# Mutating a minibinder against alpha-soluble NSF attachment protein

The target is alpha-soluble NSF attachment protein from Eucarida, possibly a single domain of it. Its site is a helical surface that mixes nonpolar patches with polar and charged side chains.

Target sequence: MSGLLTLGMVLIYSNNLMQFFRGPSKVDEAMDLYQQAANKFKMAKKWNSAGHAFTELASLHAKAGSRLDAATNYVEAGNCYKKTDPNESVNSLLKAIEIYTDMGKFTMAAKHHQSIAEIYETEVSFECQ

Starting binder: PRLSRAERRLAAAAQSAFRLLIRKGPGFSEEQKLEYIDSVLSQSESSAGSDEDSREDVAEFASHYRAEFRRAIEA

A model of the two together, with the target as the first chain:
């Protein structure tokens, strides 16, 4: 059954997964588990949990030197957080933007600055109007 | 008068980009900083919709940000 996957999701949510996987060779296994958890949280519409799993996955890709994959997963995290935690959505998107900016991908960075602007517009519309 | 939705979106995107460039600025040339801001403003202008009056207002608003940013870089 999926009891082990459920445990993996709990460990990722509580940030205990790194204690179970030690050393550089365990990073690939952690990536796979985080990817599975992120997909399951997304399908269950548990947006904050999905955002957290994508954030951890992005961090692992960054450690592995896969900068573009890290940026992609930070964008996924930001998309998951968008309506449930706007501040965390902005933080996630800014991390992706920093990577794209360092890589010279200014058009991609600009796209996500636009996404941040849309998030701020929604919050301002509720309070300023 | 109140800023339009498109103008507010453009301002927010520009401010987001400006804050990032303050953190990253020492590593970028003035030309790169201008290119970065221009990319952000151009994308915001493209998103303003197809209404010609709205696009003209947004383009004028963006022109003020371009001038302000250029002054800040050259100071």
């Amino acid at each position: 059954m999926s009891g082990l996957l459920t445990l993996g999701m709990v460990l990722i949510y509580s940030n205990n997964l790194m204690q179970f996987f030690r050393g550089p060779s365990k990073v690939d296994e952690a990536m796979d588990l985080y990817q599975q958890a992120a997909n399951k949280f997304k399908m269950a519409k548990k947006w904050n949990s999905a955002g957290h799993a994508f954030t951890e996955l992005a961090s692992l890709h960054a450690k592995a030197g896969s900068r573009l994959d890290a940026a992609t997963n930070y964008v996924e995290a930001g998309n998951c957080y968008k309506k449930t935690d706007p501040n965390e959505s902005v933080n996630s998107l800014l991390k992706a933007i920093e990577i794209y900016t360092d890589m010279g991908k200014f058009t991609m960075a600009a796209k996500h600055h636009q996404s941040i602007a849309e998030i701020y517009e929604t919050e301002v519309s509720f309070e300023c109007q | 008068p109140r800023l339009s939705r498109a103008e507010r979106r453009l301002a927010a995107a520009a401010q987001s980009a400006f804050r990032l460039l303050i953190r990253k600025g020492p590593g970028f040339s003035e030309e790169q900083k201008l290119e970065y801001i221009d990319s952000v403003l151009s994308q915001s202008e493209s998103s303003a919709g197809s209404d010609e009056d709205s696009r003209e207002d947004v383009a004028e608003f963006a022109s003020h940000y371009r001038a302000e940013f250029r002054r800040a870089i050259e100071a």

The binder has 75 residues and carries every mutation; residues numbered 94 and above belong to the target. All structures and changes in binding described here come from computation, not measurement.

## Trial 1: p.Val40Glu

What does glutamate do at position 40, in binder helix 2?

Result: It is predicted to be very harmful compared with the starting design. Val40 rests against target Ala110 and His113, whereas the variant cannot be placed reliably. Burying a charge in this snug spot is the likely cost.

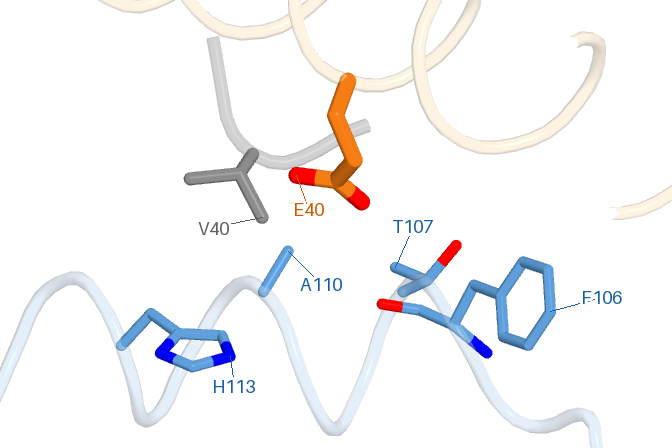
p.Val40Glu overlaid on the earlier pose, with the old side chain gray, the new one orange, and target Phe106, Ala110 and His113 blue. Dashes in these pictures mark polar contacts in a single prediction; a bond that most other predictions lack is treated as absent in the text.

## Trial 2: p.Arg2Thr + p.Arg5His

What if loop Arg2 and helix 1 Arg5 are both replaced?

Result: The pair is predicted to be harmless. Position 2 has no lasting contact either way, and His5 hydrogen-bonds to target Glu121 where Arg5 forms a salt bridge. That particular bridge seems dispensable. The starting design remains the running best.

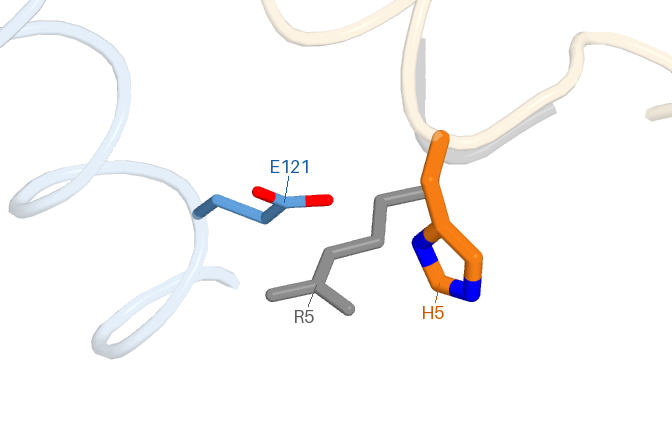
p.Arg5His beside target Glu121.

## Trial 3: p.Gln43Leu

How does leucine fare at position 43 of helix 2?

Result: The predicted effect is neutral. Leucine keeps the contact with target Ala110 and loses a hydrogen bond to the Lys111 backbone. It also lies against Lys111 and Gln114, forming a backbone hydrogen bond with the latter, so gains and losses may cancel.

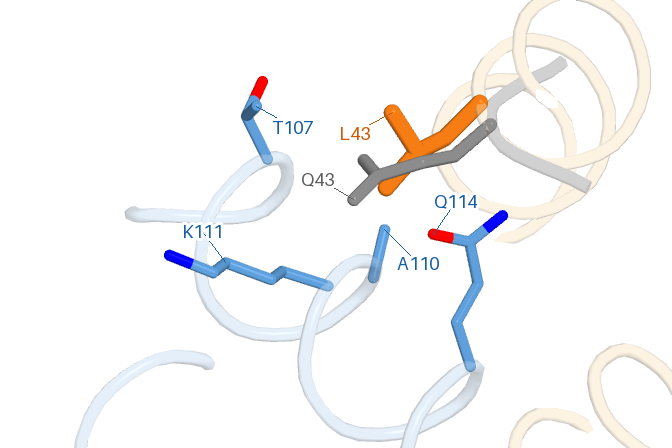
p.Gln43Leu with target Ala110, Lys111 and Gln114.

## Trial 4: p.Ser16Asp + p.Glu35Gln

What follows when helix 1 gains an acid and helix 2 loses one?

Result: Together they are predicted to be severely harmful. Beforehand, Ser16 hydrogen-bonds to target His113 and Glu35 leans on Phe106; afterwards, no dependable binding arrangement emerges. A partly buried Asp16 could be responsible, but neither mutation is tested alone.

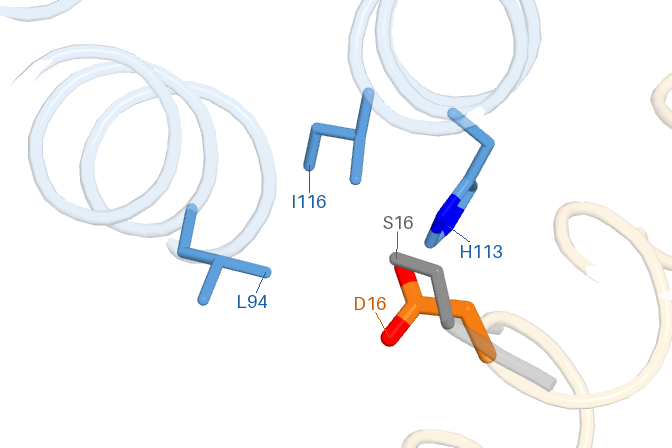
p.Ser16Asp with target Leu94, His113 and Ile116.

## Trial 5: p.Gln43Glu

What does a negative charge do at position 43?

Result: It is predicted to be harmless. Glutamate touches target Ala110 and Lys111 but lacks glutamine's hydrogen bond to the backbone. As with leucine, that bond appears optional.

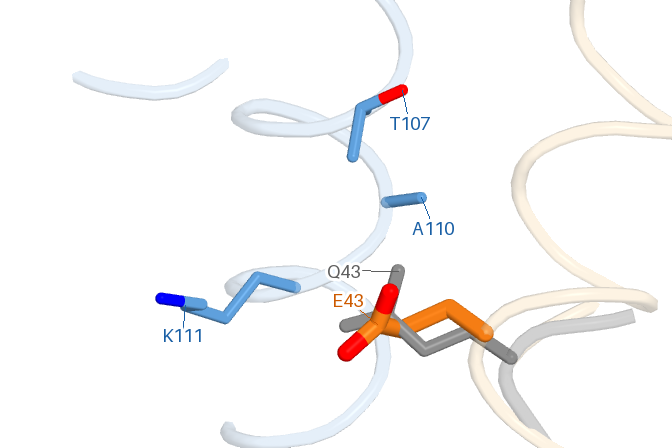
p.Gln43Glu with target Thr107, Ala110 and Lys111.

## Trial 6: p.Ser16Ile + p.Leu20Trp

How do two larger, nonpolar side chains fare on helix 1?

Result: This combination is predicted to be very harmful. Ile16 trades serine's hydrogen bond to target His113 for contacts with Ile116, Ala117 and Tyr120. Trp20 keeps leucine's contacts with Ile97, Glu98 and Thr101 and adds His113.

Elsewhere, binder Arg23 loses its salt bridge to Glu98, Tyr36 its hydrogen bond to Thr101, and Val40 its contact with His113. The combined bulk may unsettle the surrounding interface.

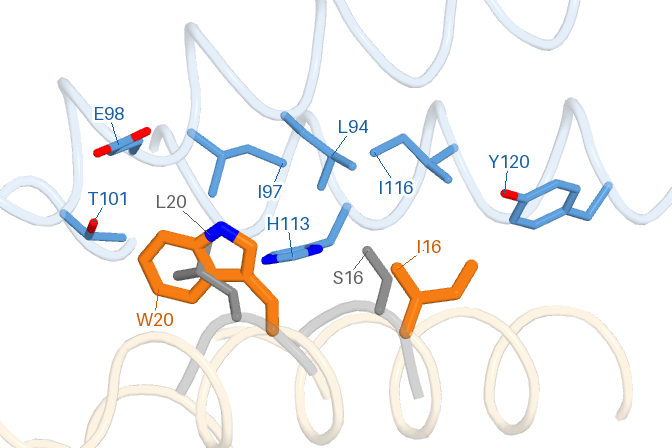
p.Ser16Ile + p.Leu20Trp with target Ile97, Thr101, His113, Ile116 and Tyr120.

## Trial 7: p.Arg2Glu

What happens when the charge at loop position 2 is reversed?

Result: The reversal is predicted to be harmless. Neither side chain holds on to the target, which probably explains the indifference.

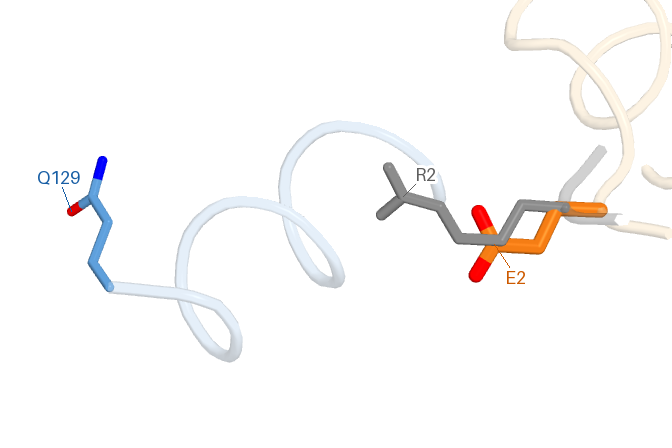
p.Arg2Glu with target Gln129.

## Trial 8: p.Ser39Ala + p.Ala48Val

What comes of alanine in helix 2 together with valine in a loop?

Result: The pair is predicted to be helpful, and this design becomes the running best. Ala39, like serine, sits against target Phe106, while position 48 has no stable contact before or after. A methyl group may suit the aromatic ring better than a hydroxyl, but the contacts do not explain the gain, and neither mutation can be credited separately.

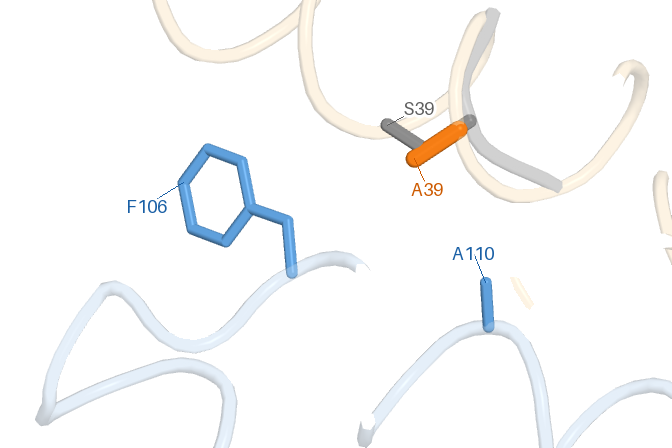
p.Ser39Ala with target Phe106 and Ala110.

## Trial 9: p.Ala13Met

How does methionine fare at position 13 of helix 1?

Result: It is predicted to be harmful. Alanine only grazes target His113, Gln114 and Ala117, while methionine presses on the first two. However, binder Ser16 and Val40 lose packing against His113, and Ala12 against Ala117. The longer side chain may act as a wedge.

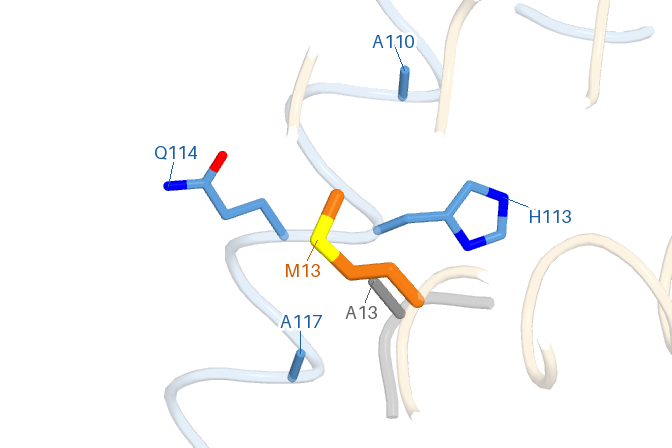
p.Ala13Met among target His113, Gln114 and Ala117.

## Trial 10: p.Leu20Val

What if Leu20 in helix 1 is shortened?

Result: Valine is predicted to be harmless. Contact shifts from target Ile97 and Thr101 to His113, suggesting some freedom in how this nonpolar position fits.

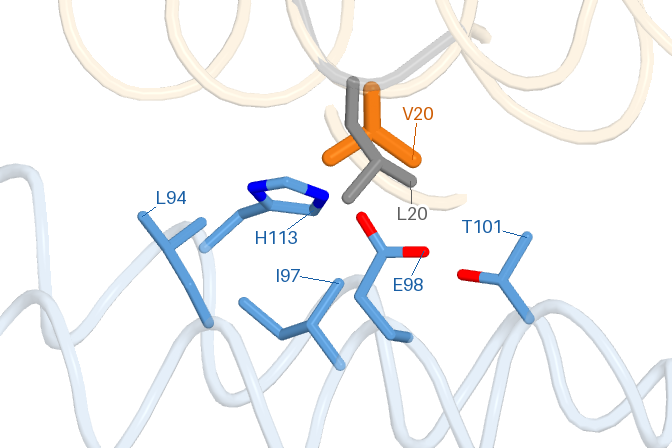
p.Leu20Val with target Ile97, Thr101 and His113.

## Trial 11: p.Ala17Glu

What does glutamate do at position 17 of helix 1?

Result: A strongly harmful effect is predicted. Ala17 lies against target His113, and the variant has no trustworthy placement. There is probably too little room for a long, charged group that needs water around it.

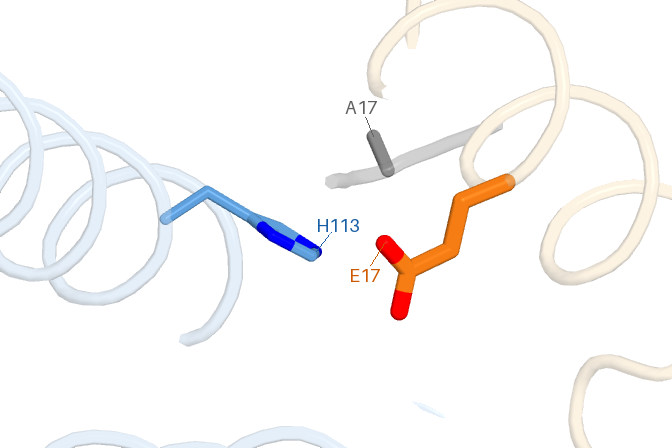
p.Ala17Glu overlaid on the earlier pose, beside target His113.

## Trial 12: p.Lys24Asp

What if position 24 of helix 1 turns from basic to acidic?

Result: The swap is predicted to be very harmful. Lysine forms a salt bridge with target Glu98, whereas aspartate puts a negative charge near that same acid. Attraction presumably turns into repulsion.

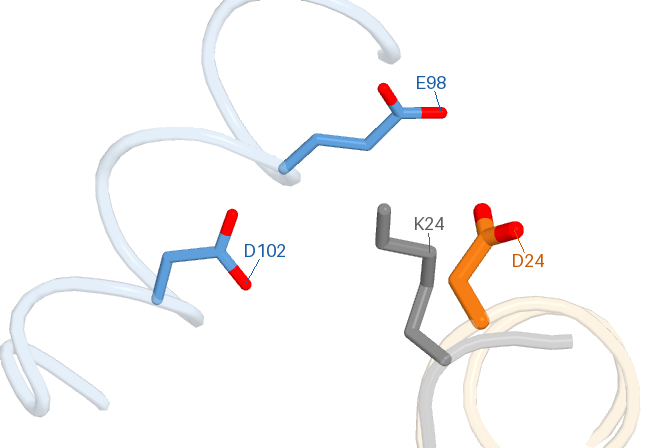
p.Lys24Asp with target Glu98 and Asp102.

## Trial 13: p.Arg9Val

How does valine fare at position 9 of helix 1?

Result: It is predicted to be helpful and joins the running best. Valine retains packing against target Ala117 and Glu121, giving up arginine's Glu118 contact and Glu121 salt bridge. Binder Arg5 also loses its bridge to Glu121, while Arg8 gains one. A compact nonpolar group may fit better by Ala117, with Arg8 supplying the charge.

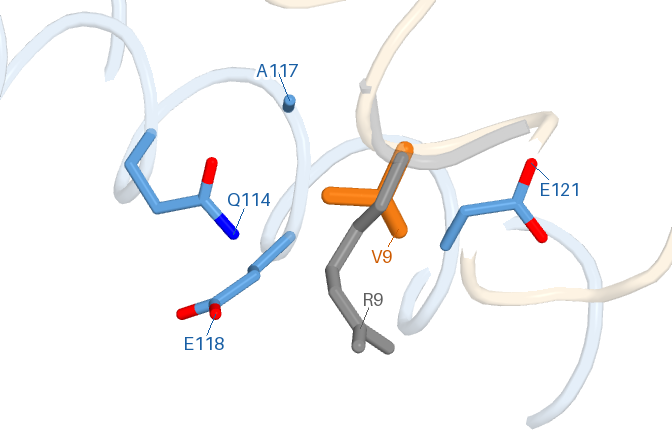
p.Arg9Val with target Ala117, Glu118 and Glu121.

## Trial 14: p.Ala13Met + p.Phe28Trp

What happens when Met13 is paired with tryptophan at loop position 28?

Result: The two are predicted to be harmful together. Trp28 keeps phenylalanine's contacts with target Thr101 and Phe106. Met13 again presses on His113 and Gln114, while binder Ser16 loses packing against His113 and Tyr36 loses its hydrogen bond to Thr101. The resemblance to trial 9 points to methionine, leaving tryptophan's effect unresolved.

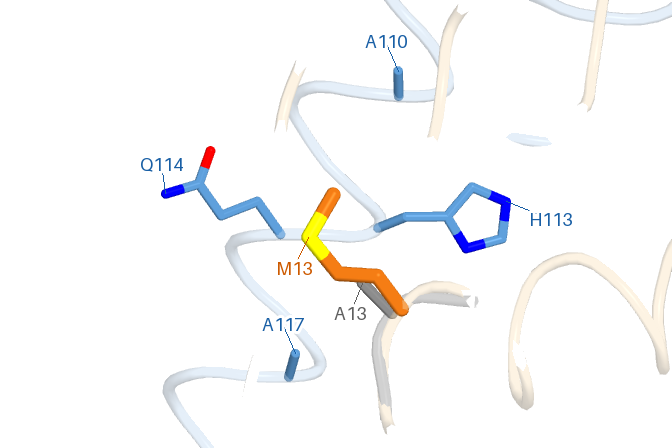
p.Ala13Met with target Ala110, His113, Gln114 and Ala117.

## Trial 15: p.Ser16Leu + p.Lys24Arg

What do leucine and arginine do at these helix 1 positions?

Result: They are predicted to be harmless overall. Leu16 loses serine's hydrogen bond but still touches target His113 and reaches Ile116. Arg24 meets Thr101 and keeps lysine's salt bridge to Asp102, though not the one to Glu98. The Ser16 hydrogen bond thus seems replaceable, so its loss alone is unlikely to explain trials 4 and 6.

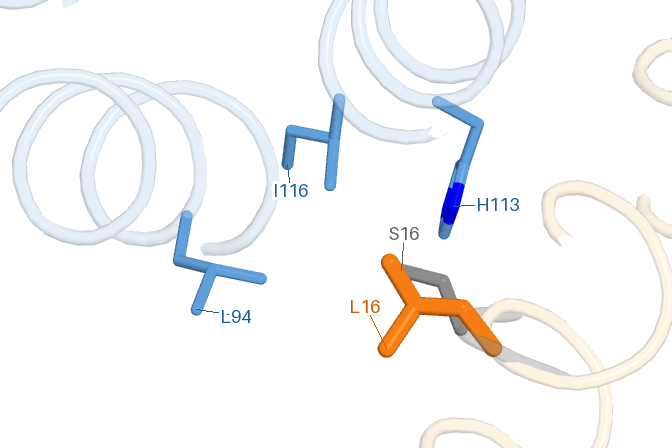
p.Ser16Leu with target Leu94, His113 and Ile116.

## Trial 16: p.Arg5Lys + p.Lys24Arg

What if two basic residues of helix 1 exchange identities?

Result: The prediction is neutral. Lys5 settles against target Glu121, which Arg5 only brushes, and Arg24 again bridges to Asp102 alone. Keeping the positive charge at 24 may matter more than which side chain carries it.

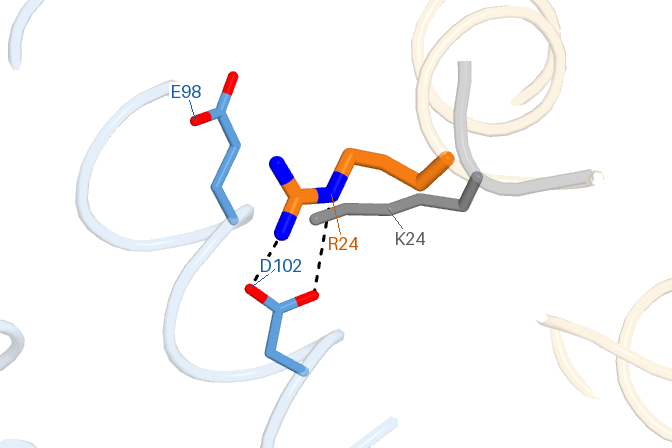
p.Lys24Arg with target Glu98 and Asp102.

## What does this target want from a binder?

The best design overall carries p.Arg9Val + p.Ser39Ala + p.Ala48Val. It is predicted to bind better than the start, with a confidently modelled interface.

Final binder: PRLSRAERVLAAAAQSAFRLLIRKGPGFSEEQKLEYIDAVLSQSESSVGSDEDSREDVAEFASHYRAEFRRAIEA

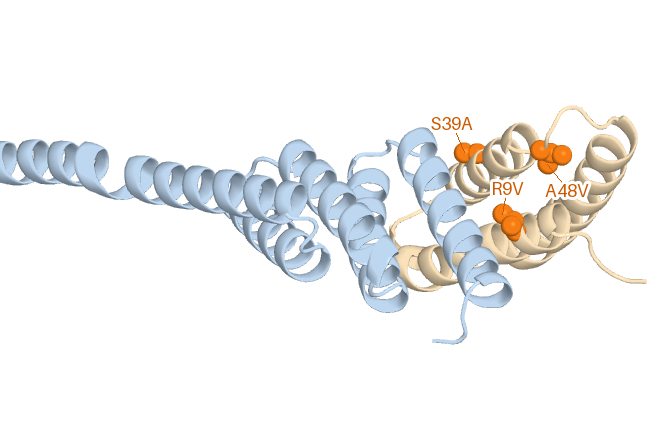
The whole final complex, with the target pale blue, the binder pale orange and the mutated side chains as orange spheres.

The predictions favor a close fit around target His113 and Phe106. Binder Tyr36 touches both and hydrogen-bonds to Thr101 and His113, although no trial tests it. Aromatic Phe28 and small Ala39 lie against Phe106, while Ser16, Ala17 and nonpolar Val40 surround His113. Compact, nonpolar Val9 suits the patch at Ala117.

Around this core, the predictions favor positive charges facing the target's acids: Arg8 at Glu121, Arg23 at Glu98, and lysine or arginine at 24 near Asp102. Binder positions 2, 5 and 43 tolerate the replacements tried, and position 20 accepts valine.

They disfavor acids at binder positions 17, 24 and 40, and methionine in place of small Ala13. Asp16, Ile16 and Trp20 are also suspect, though each appears only as half of a pair predicted to be harmful.